# Mutating a nanobody against a bacterial RelE/StbE toxin

A histidine on one of the target's helices is the landmark of this site, with a stretch of strand and a second, partly hydrophobic helix nearby. The target is a bacterial RelE/StbE family addiction module toxin, and the binder is a nanobody. All structures here are computed, and every rise, fall or tie in binding is likewise an estimate, not a measurement.

Target sequence: MKYRVDMNKEVRKFLHTHPEVSAKFISALEQIAQNPFDNALDIKKLQGQSHKYRLRIGKYRLLYEIIDEQILIYAYKAQSRGDVYK

Starting nanobody: QVQLVESGGGLVQAGGSLRLSCTASGYISSISIMAWYRQAPGKERELVAAIYLARYTDYADSVKGRFTISRDNTKNTVSLQMDSLKPEDTAVYYCNARGVPRGSLEVLEFWGQGTQVTVSS

Predicted structure:
Amino acid sequence: MKYRVDMNKEVRKFLHTHPEVSAKFISALEQIAQNPFDNALDIKKLQGQSHKYRLRIGKYRLLYEIIDEQILIYAYKAQSRGDVYK
Amino acid sequence: QVQLVESGGGLVQAGGSLRLSCTASGYISSISIMAWYRQAPGKERELVAAIYLARYTDYADSVKGRFTISRDNTKNTVSLQMDSLKPEDTAVYYCNARGVPRGSLEVLEFWGQGTQVTVSS
């Protein structure tokens, strides 16, 4: 473990408005920071983008990137998949 | 069973200060988010300040620069230092905690009973 965690304003707002998943995302970010590539989380690397990943918990997704030169896990987007055909 | 106990509310003159404290007690293995919300009569409960990962903070725009949230890393205790208080800060302030208890797949959310803050002009 050595990575730090940060997130932008959009992700922070999402966590406040989604109490049903917020603590799980925070716990997952700590796990990723400790073991970015050796954990049991539902993570996929985003196609065509370097160092960007998607974490999924239930119907929710958190997009983050690993910034190695800053030893940083940076969460930059959170969303629900519940808008299919809306 | 987890309980949140708030303290530090009261009556204060405009421009004054108060410090709220909240301790989570009971059986919980991990609290990853602690926050303060407030509710004035006739209004919806609103976020005042939150602390994530015991270090990352967020504040409502109306309190930035006047309020400071902090968390004791060795305890599940969160504090809200409230400076330069205004009559519009008058509300019941509630402590909130969210966590994933050890051995659980569910997020648990806990609320305190609330503490009254009254700011007179």

Numbering is sequential along each chain, not an antibody scheme. That histidine is target His16, initially contacted by binder Leu47 and Tyr52. Each design is made from, and compared with, the best so far, which I call the working design.

## 1. Y52D

After Y52D, the binder is predicted to hold the target more loosely than the working design does. Binder Tyr52, in CDR2, hydrogen-bonds to target His16 and rests against both His16 and Ile26. With aspartate there is no reliable pose to inspect, but a short, charged side chain is probably a poor substitute for a ring beside isoleucine.

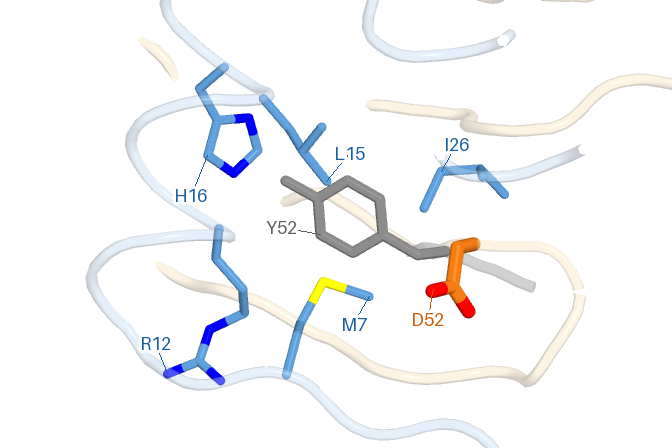
Y52D overlaid on the earlier pose near target Leu15, His16 and Ile26, with the old side chain gray, the new one orange and target residues blue. Here and below, any dashes link polar atoms that lie close in one sampled model; the discussion ignores those that don't recur across predictions.

## 2. Y52K

Y52K also gives weaker predicted binding, again without a dependable pose. Lysine has more reach than aspartate, but no flat face to lay against target His16 and Ile26. Since both charges fare badly, losing the ring or burying a charge seems the likely problem. Tyr52 stays.

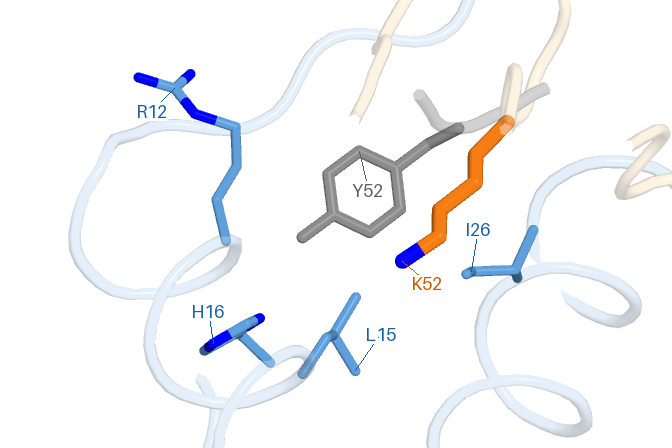
Y52K with target Arg12, Leu15, His16 and Ile26.

## 3. R55P/R98H

In silico, R55P/R98H should lower affinity. Binder Arg55 in CDR2 forms a salt bridge with target Glu30, while Arg98 in CDR3 lies against target Pro19 and hydrogen-bonds to Ser22 and the Leu15 backbone. Proline cannot form that bridge, and histidine lacks arginine's reach. The pose is uncertain, and the blame cannot be divided between the mutations.

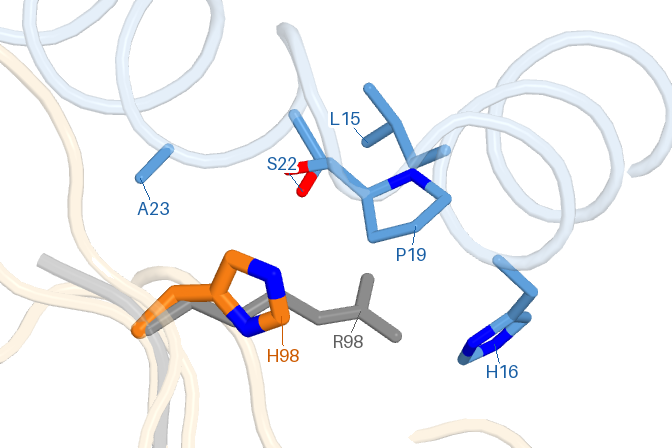
R98H overlaid on the earlier pose near target Leu15, Pro19 and Ser22.

## 4. G99L/L105I

If you make G99L/L105I in CDR3, predicted binding stays about where it was. Binder Gly99 only grazes target Ala23, and leucine finds no lasting contact. Ile105 keeps the hydrogen bond that Leu105 makes to target Lys24, which makes sense for a bond from the binder's backbone. Elsewhere, Tyr52 picks up target Met7, while Arg98 loses its bond to Leu15 and Val107 leaves Glu20. Neither mutation is kept.

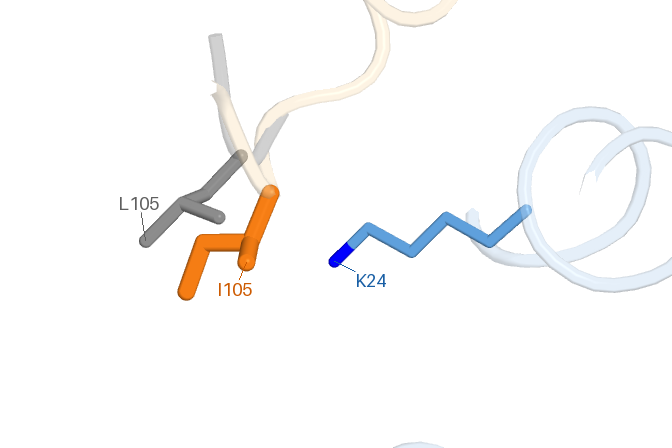
L105I beside target Lys24.

## 5. S32N/V107T

Carrying S32N/V107T, the binder is expected to bind better than the working design. In CDR1, Ser32 simply leans on target Ile26; asparagine keeps that contact, reaches Ala23 and hydrogen-bonds to its backbone. In CDR3, Val107 lies against target Glu20, Val21, Ala23 and Lys24, and threonine trades this packing for a hydrogen bond to the Glu20 backbone. Either could help, and this design cannot separate them. Both enter the working design.

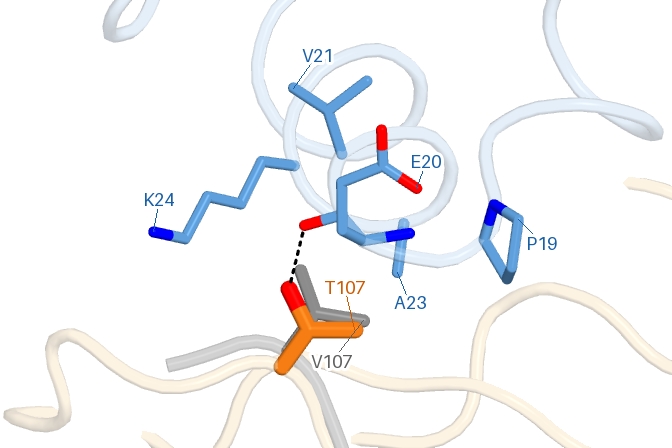
V107T with target Glu20, Val21, Ala23 and Lys24.

## 6. R98W

After R98W, the modelled grip on the target is far looser, and no trustworthy pose emerges. Arginine's flexible chain lies along target Pro19 and delivers hydrogen-bond donors to Ser22 and the nearby backbone. A rigid indole probably cannot do both jobs, so Arg98 stays.

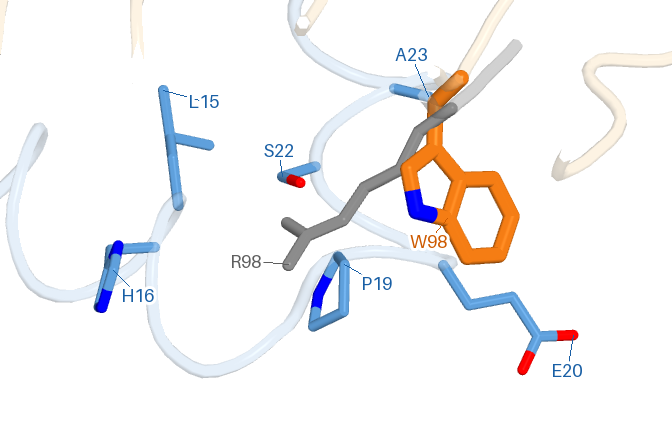
R98W near target Leu15, Pro19 and Ser22.

## 7. L53M

For L53M, the prediction is binding much like the working design's. Binder Leu53 in CDR2 sits against target Ile26 and Glu30, and methionine keeps both while adding Val5. A hydrophobic chain of similar size apparently serves just as well. With no clear gain, leucine remains.

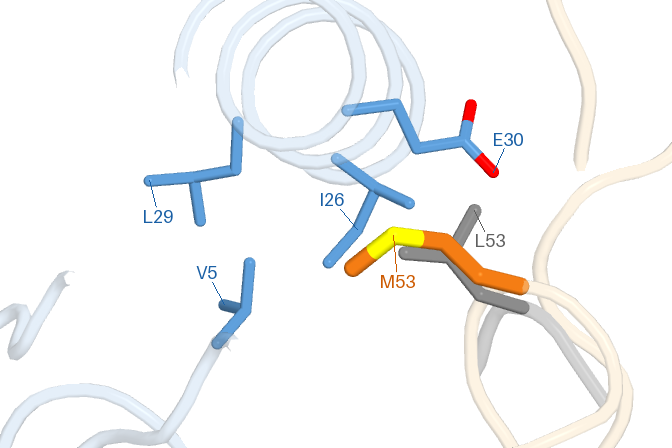
L53M with target Val5, Ile26 and Glu30.

## 8. Y56V

Computationally, Y56V should reduce affinity. In the working design, CDR2's Tyr56 rests on target Val5 and hydrogen-bonds to its backbone. Valine merely brushes Val5, Asp6, Met7 and Arg12, and binder Asn32 also loses its bond to target Ala23. Valine looks too short to cover this strand, and it is dropped.

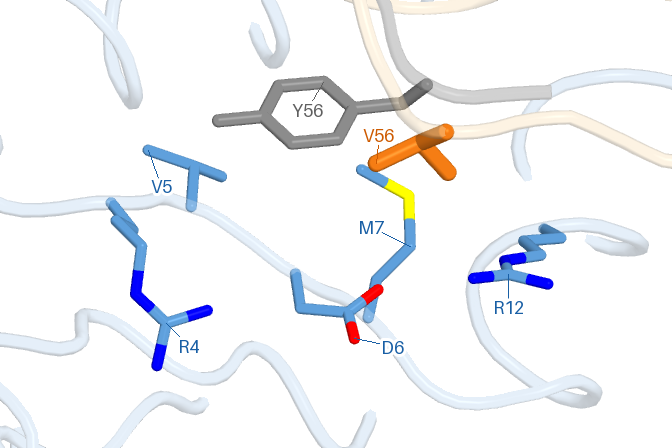
Y56V near target Val5, Asp6, Met7 and Arg12.

## 9. L53A

Make L53A and predicted binding goes down. Alanine still touches target Glu30 but no longer reaches Ile26. Binder Tyr56 switches its hydrogen bond from the target's Val5 backbone to Glu30, and Asn32 loses its bond to Ala23. Given methionine's result, position 53 seems to need enough hydrophobic length to meet Ile26. Leu53 is retained.

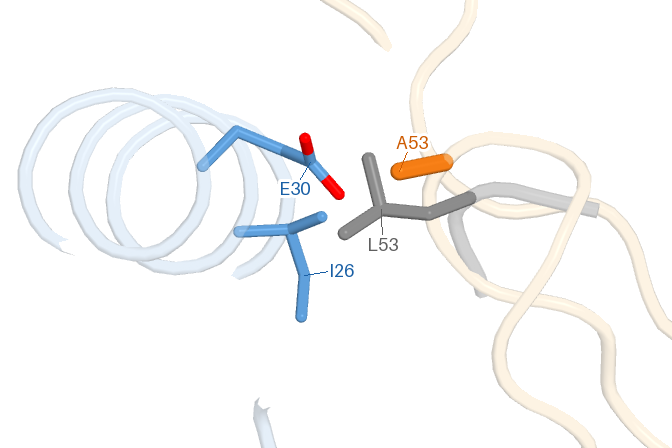
L53A with target Ile26 and Glu30.

## 10. N32S

With N32S, the binder is computed to bind worse than the working design. Serine gives up the hydrogen bond to the target's Ala23 backbone and only skims Ala23 and Ile26. Other contacts shift too: binder Tyr52 moves from the side chain of target His16 to its backbone, Tyr56 moves from Val5 toward Met7, and Asp58 bonds to the Lys13 backbone. Because Thr107 is still present, this reversion shows asparagine contributing in its own right, and it stays.

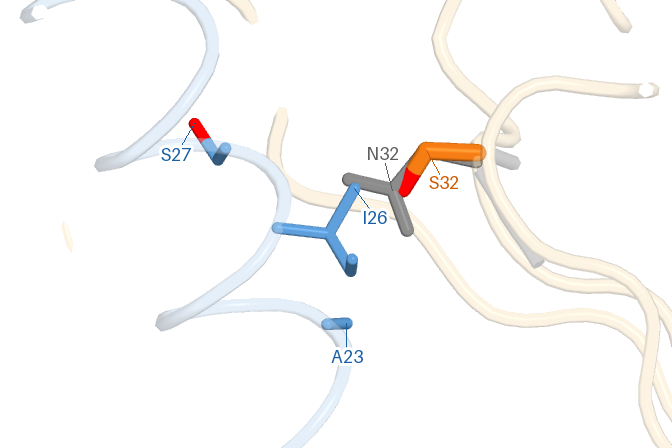
N32S near target Ala23, Ile26 and Ser27.

## 11. Y56P

After Y56P, the binder's predicted hold is looser. Proline makes only glancing contact with target Val5, Asp6 and Met7, and tyrosine's hydrogen bond to Val5 is gone. Binder Ala54 moves against Val5, but Asn32 loses its bond to Ala23, Tyr52 its packing on His16 and Leu53 its contact with Ile26. Like valine, proline probably offers too little surface, and it may also distort CDR2. It is not kept.

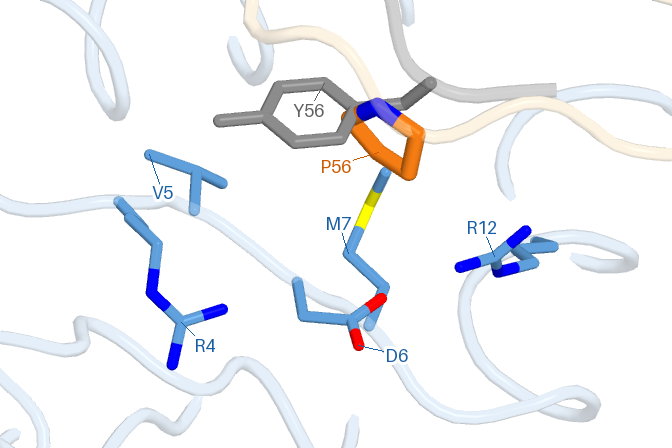
Y56P beside target Val5, Asp6 and Met7.

## 12. D58S

As for D58S, it is predicted to bind far more tightly. Binder Asp58 in CDR2 sits against target Arg12 without forming a salt bridge, whereas serine nestles against His16 and hydrogen-bonds to it. Framework Leu47 gains a backbone hydrogen bond to His16, and Tyr52 exchanges its contacts with the histidine side chain for a bond to that residue's backbone. Tyr56 gains target Met7, while Asn32 loses some packing on Ala23.

My reading is that a small, neutral hydroxyl lets His16 settle more closely into the binder. D58S joins the working design.

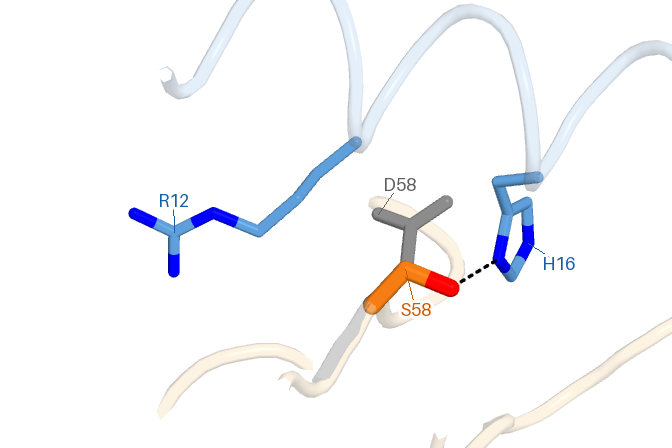
D58S near target Arg12 and His16, with the old binder overlaid on the new pose.

## 13. N32S/S58Y

In silico, N32S/S58Y should cut affinity sharply. Ser32 keeps target Ile26 but loses the bond to Ala23. Tyr58 still touches and hydrogen-bonds to target His16, yet binder Leu47 and Tyr52 lose their bonds to that residue, and Tyr52 leaves Leu15. Arg55 gains a bond to the target's Val5 backbone. The larger ring may crowd the histidine, but N32S was already unfavorable alone, so S58Y cannot take all the blame. Both are discarded.

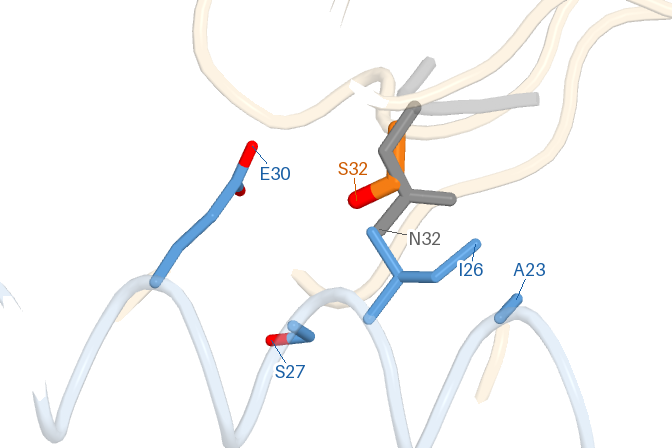
N32S with target Ala23, Ile26 and Ser27.

## 14. R98Y

If you make R98Y, predicted binding falls steeply. Binder Arg98 now lies against target Pro19 and hydrogen-bonds to its backbone, while the tyrosine variant has no convincing pose. As with tryptophan, a ring seems unable to replace a long, flexible, positively charged donor. Arg98 remains.

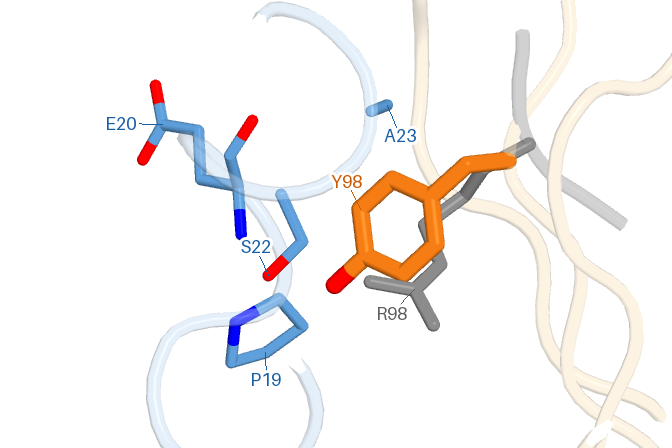
R98Y near target Pro19, Glu20 and Ser22.

## 15. N32T

Carrying N32T, the binder should bind about as well as the working design. Threonine keeps the contact with target Ile26 but lacks asparagine's bond to the Ala23 backbone, so that bond looks dispensable here. Threonine's extra methyl may supply packing that serine cannot, though the contacts do not settle this. Asn32 is kept.

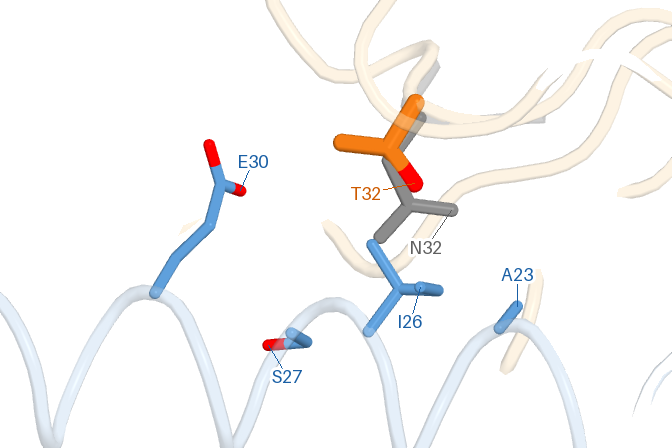
N32T beside target Ala23, Ile26 and Ser27.

## 16. Y52W

After Y52W, the binder is expected to hold on far more loosely. Tryptophan keeps tyrosine's contacts with target Leu15 and Ile26 and adds Met7 and Arg12. However, the hydrogen bond to the His16 backbone disappears, as does binder Leu47's bond to His16. Being aromatic is apparently not enough: tyrosine's size and hydroxyl seem to matter, and it stays.

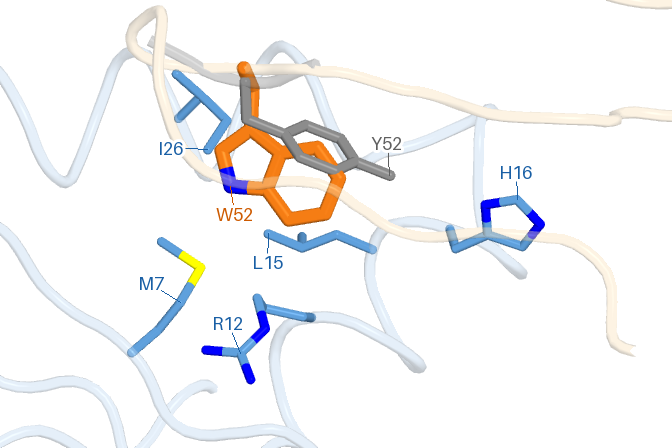
Y52W with target Met7, Arg12, Leu15, His16 and Ile26.

## 17. Y52R/L53F

The prediction for Y52R/L53F is much weaker binding, with no reliable pose. Arginine brings charge to where Tyr52 meets target Leu15 and Ile26, and phenylalanine adds rigid bulk where Leu53 fits against Val5, Ile26 and Glu30. Earlier results at position 52 make arginine a suspect, but neither mutation is tested alone. Neither is kept.

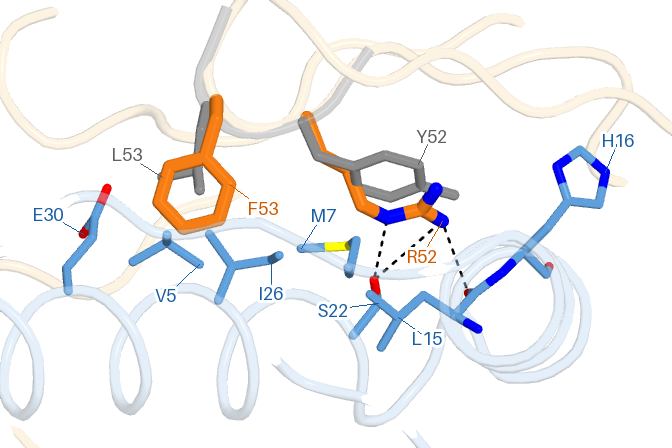
Y52R/L53F near target Val5, Leu15, His16, Ile26 and Glu30.

## 18. R102P

Computationally, R102P should leave affinity about unchanged. Neither arginine nor proline at this CDR3 position makes lasting contact with the target, which probably explains why so drastic a swap matters so little. The working design keeps Arg102.

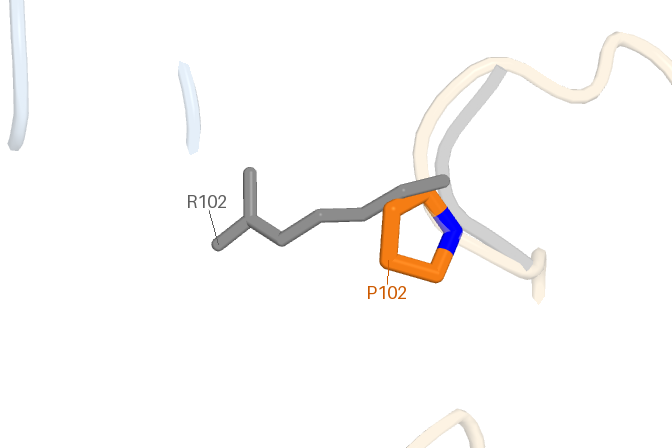
R102P, with no target residue close enough to draw.

## 19. Y56F

Make Y56F and predicted binding goes up. Binder Tyr56 hydrogen-bonds to the target's Val5 backbone and lies against Asp6 and Met7. Phenylalanine cannot make that bond, but it spreads across Val5, Asp6, Met7 and Arg12, and binder Arg55 now bonds to the Val5 backbone instead. Together with the valine and proline results, this suggests that the ring matters more than the hydroxyl. Y56F is kept.

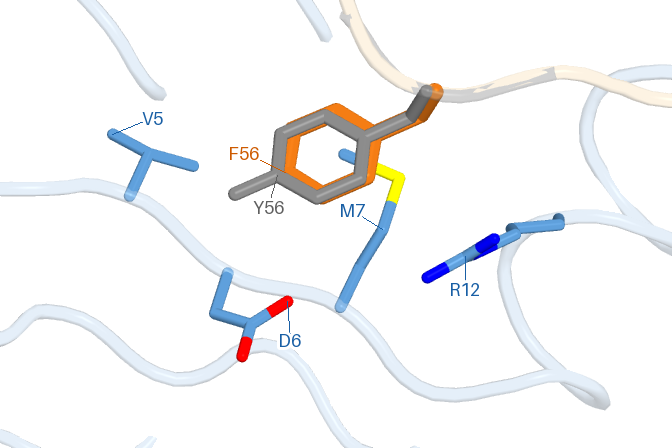
Y56F with target Val5, Asp6, Met7 and Arg12.

## What this target wants from a binder

The best design carries S32N/Y56F/D58S/V107T. It is predicted to bind far better than the starting nanobody, and its interface is modelled with confidence.

Final sequence: QVQLVESGGGLVQAGGSLRLSCTASGYISSINIMAWYRQAPGKERELVAAIYLARFTSYADSVKGRFTISRDNTKNTVSLQMDSLKPEDTAVYYCNARGVPRGSLETLEFWGQGTQVTVSS

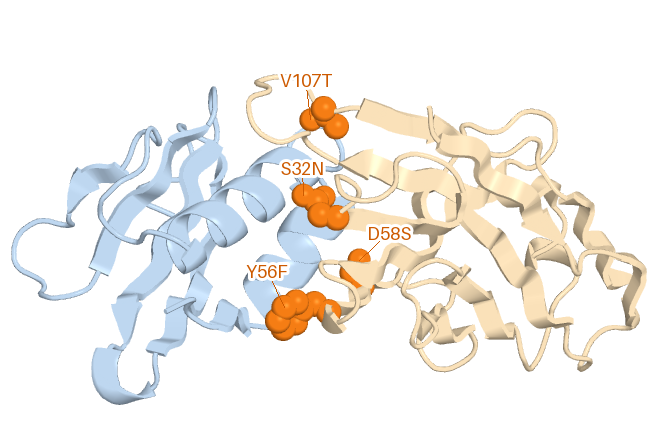
The whole final complex, with the target pale blue, the binder pale orange and side chains that differ from the start as orange spheres.

Above all, the predictions favor a close fit around target His16. That means small, neutral serine at binder position 58, hydrogen bonds from the backbones of Leu47 and Ala60, and tyrosine at 52 bonding to the histidine's backbone while covering Leu15 and Ile26.

Nearby, they favor phenylalanine at 56 over the target's Val5 to Met7 strand, and leucine or methionine at 53 to reach Ile26. Asparagine or threonine suits position 32, also beside Ile26, and Arg98 is preferred at target Pro19 and Ser22. Binder positions 99, 102 and 105 tolerate the changes tried, while Thr107's own contribution remains unresolved.

The changes predicted to weaken binding, and so worth avoiding, are charge or tryptophan at 52, short side chains at 53 and 56, serine at 32 and aromatic rings at 98. Aspartate at 58 is also disfavored, and bulk there is suspect, although it was tested only alongside another mutation.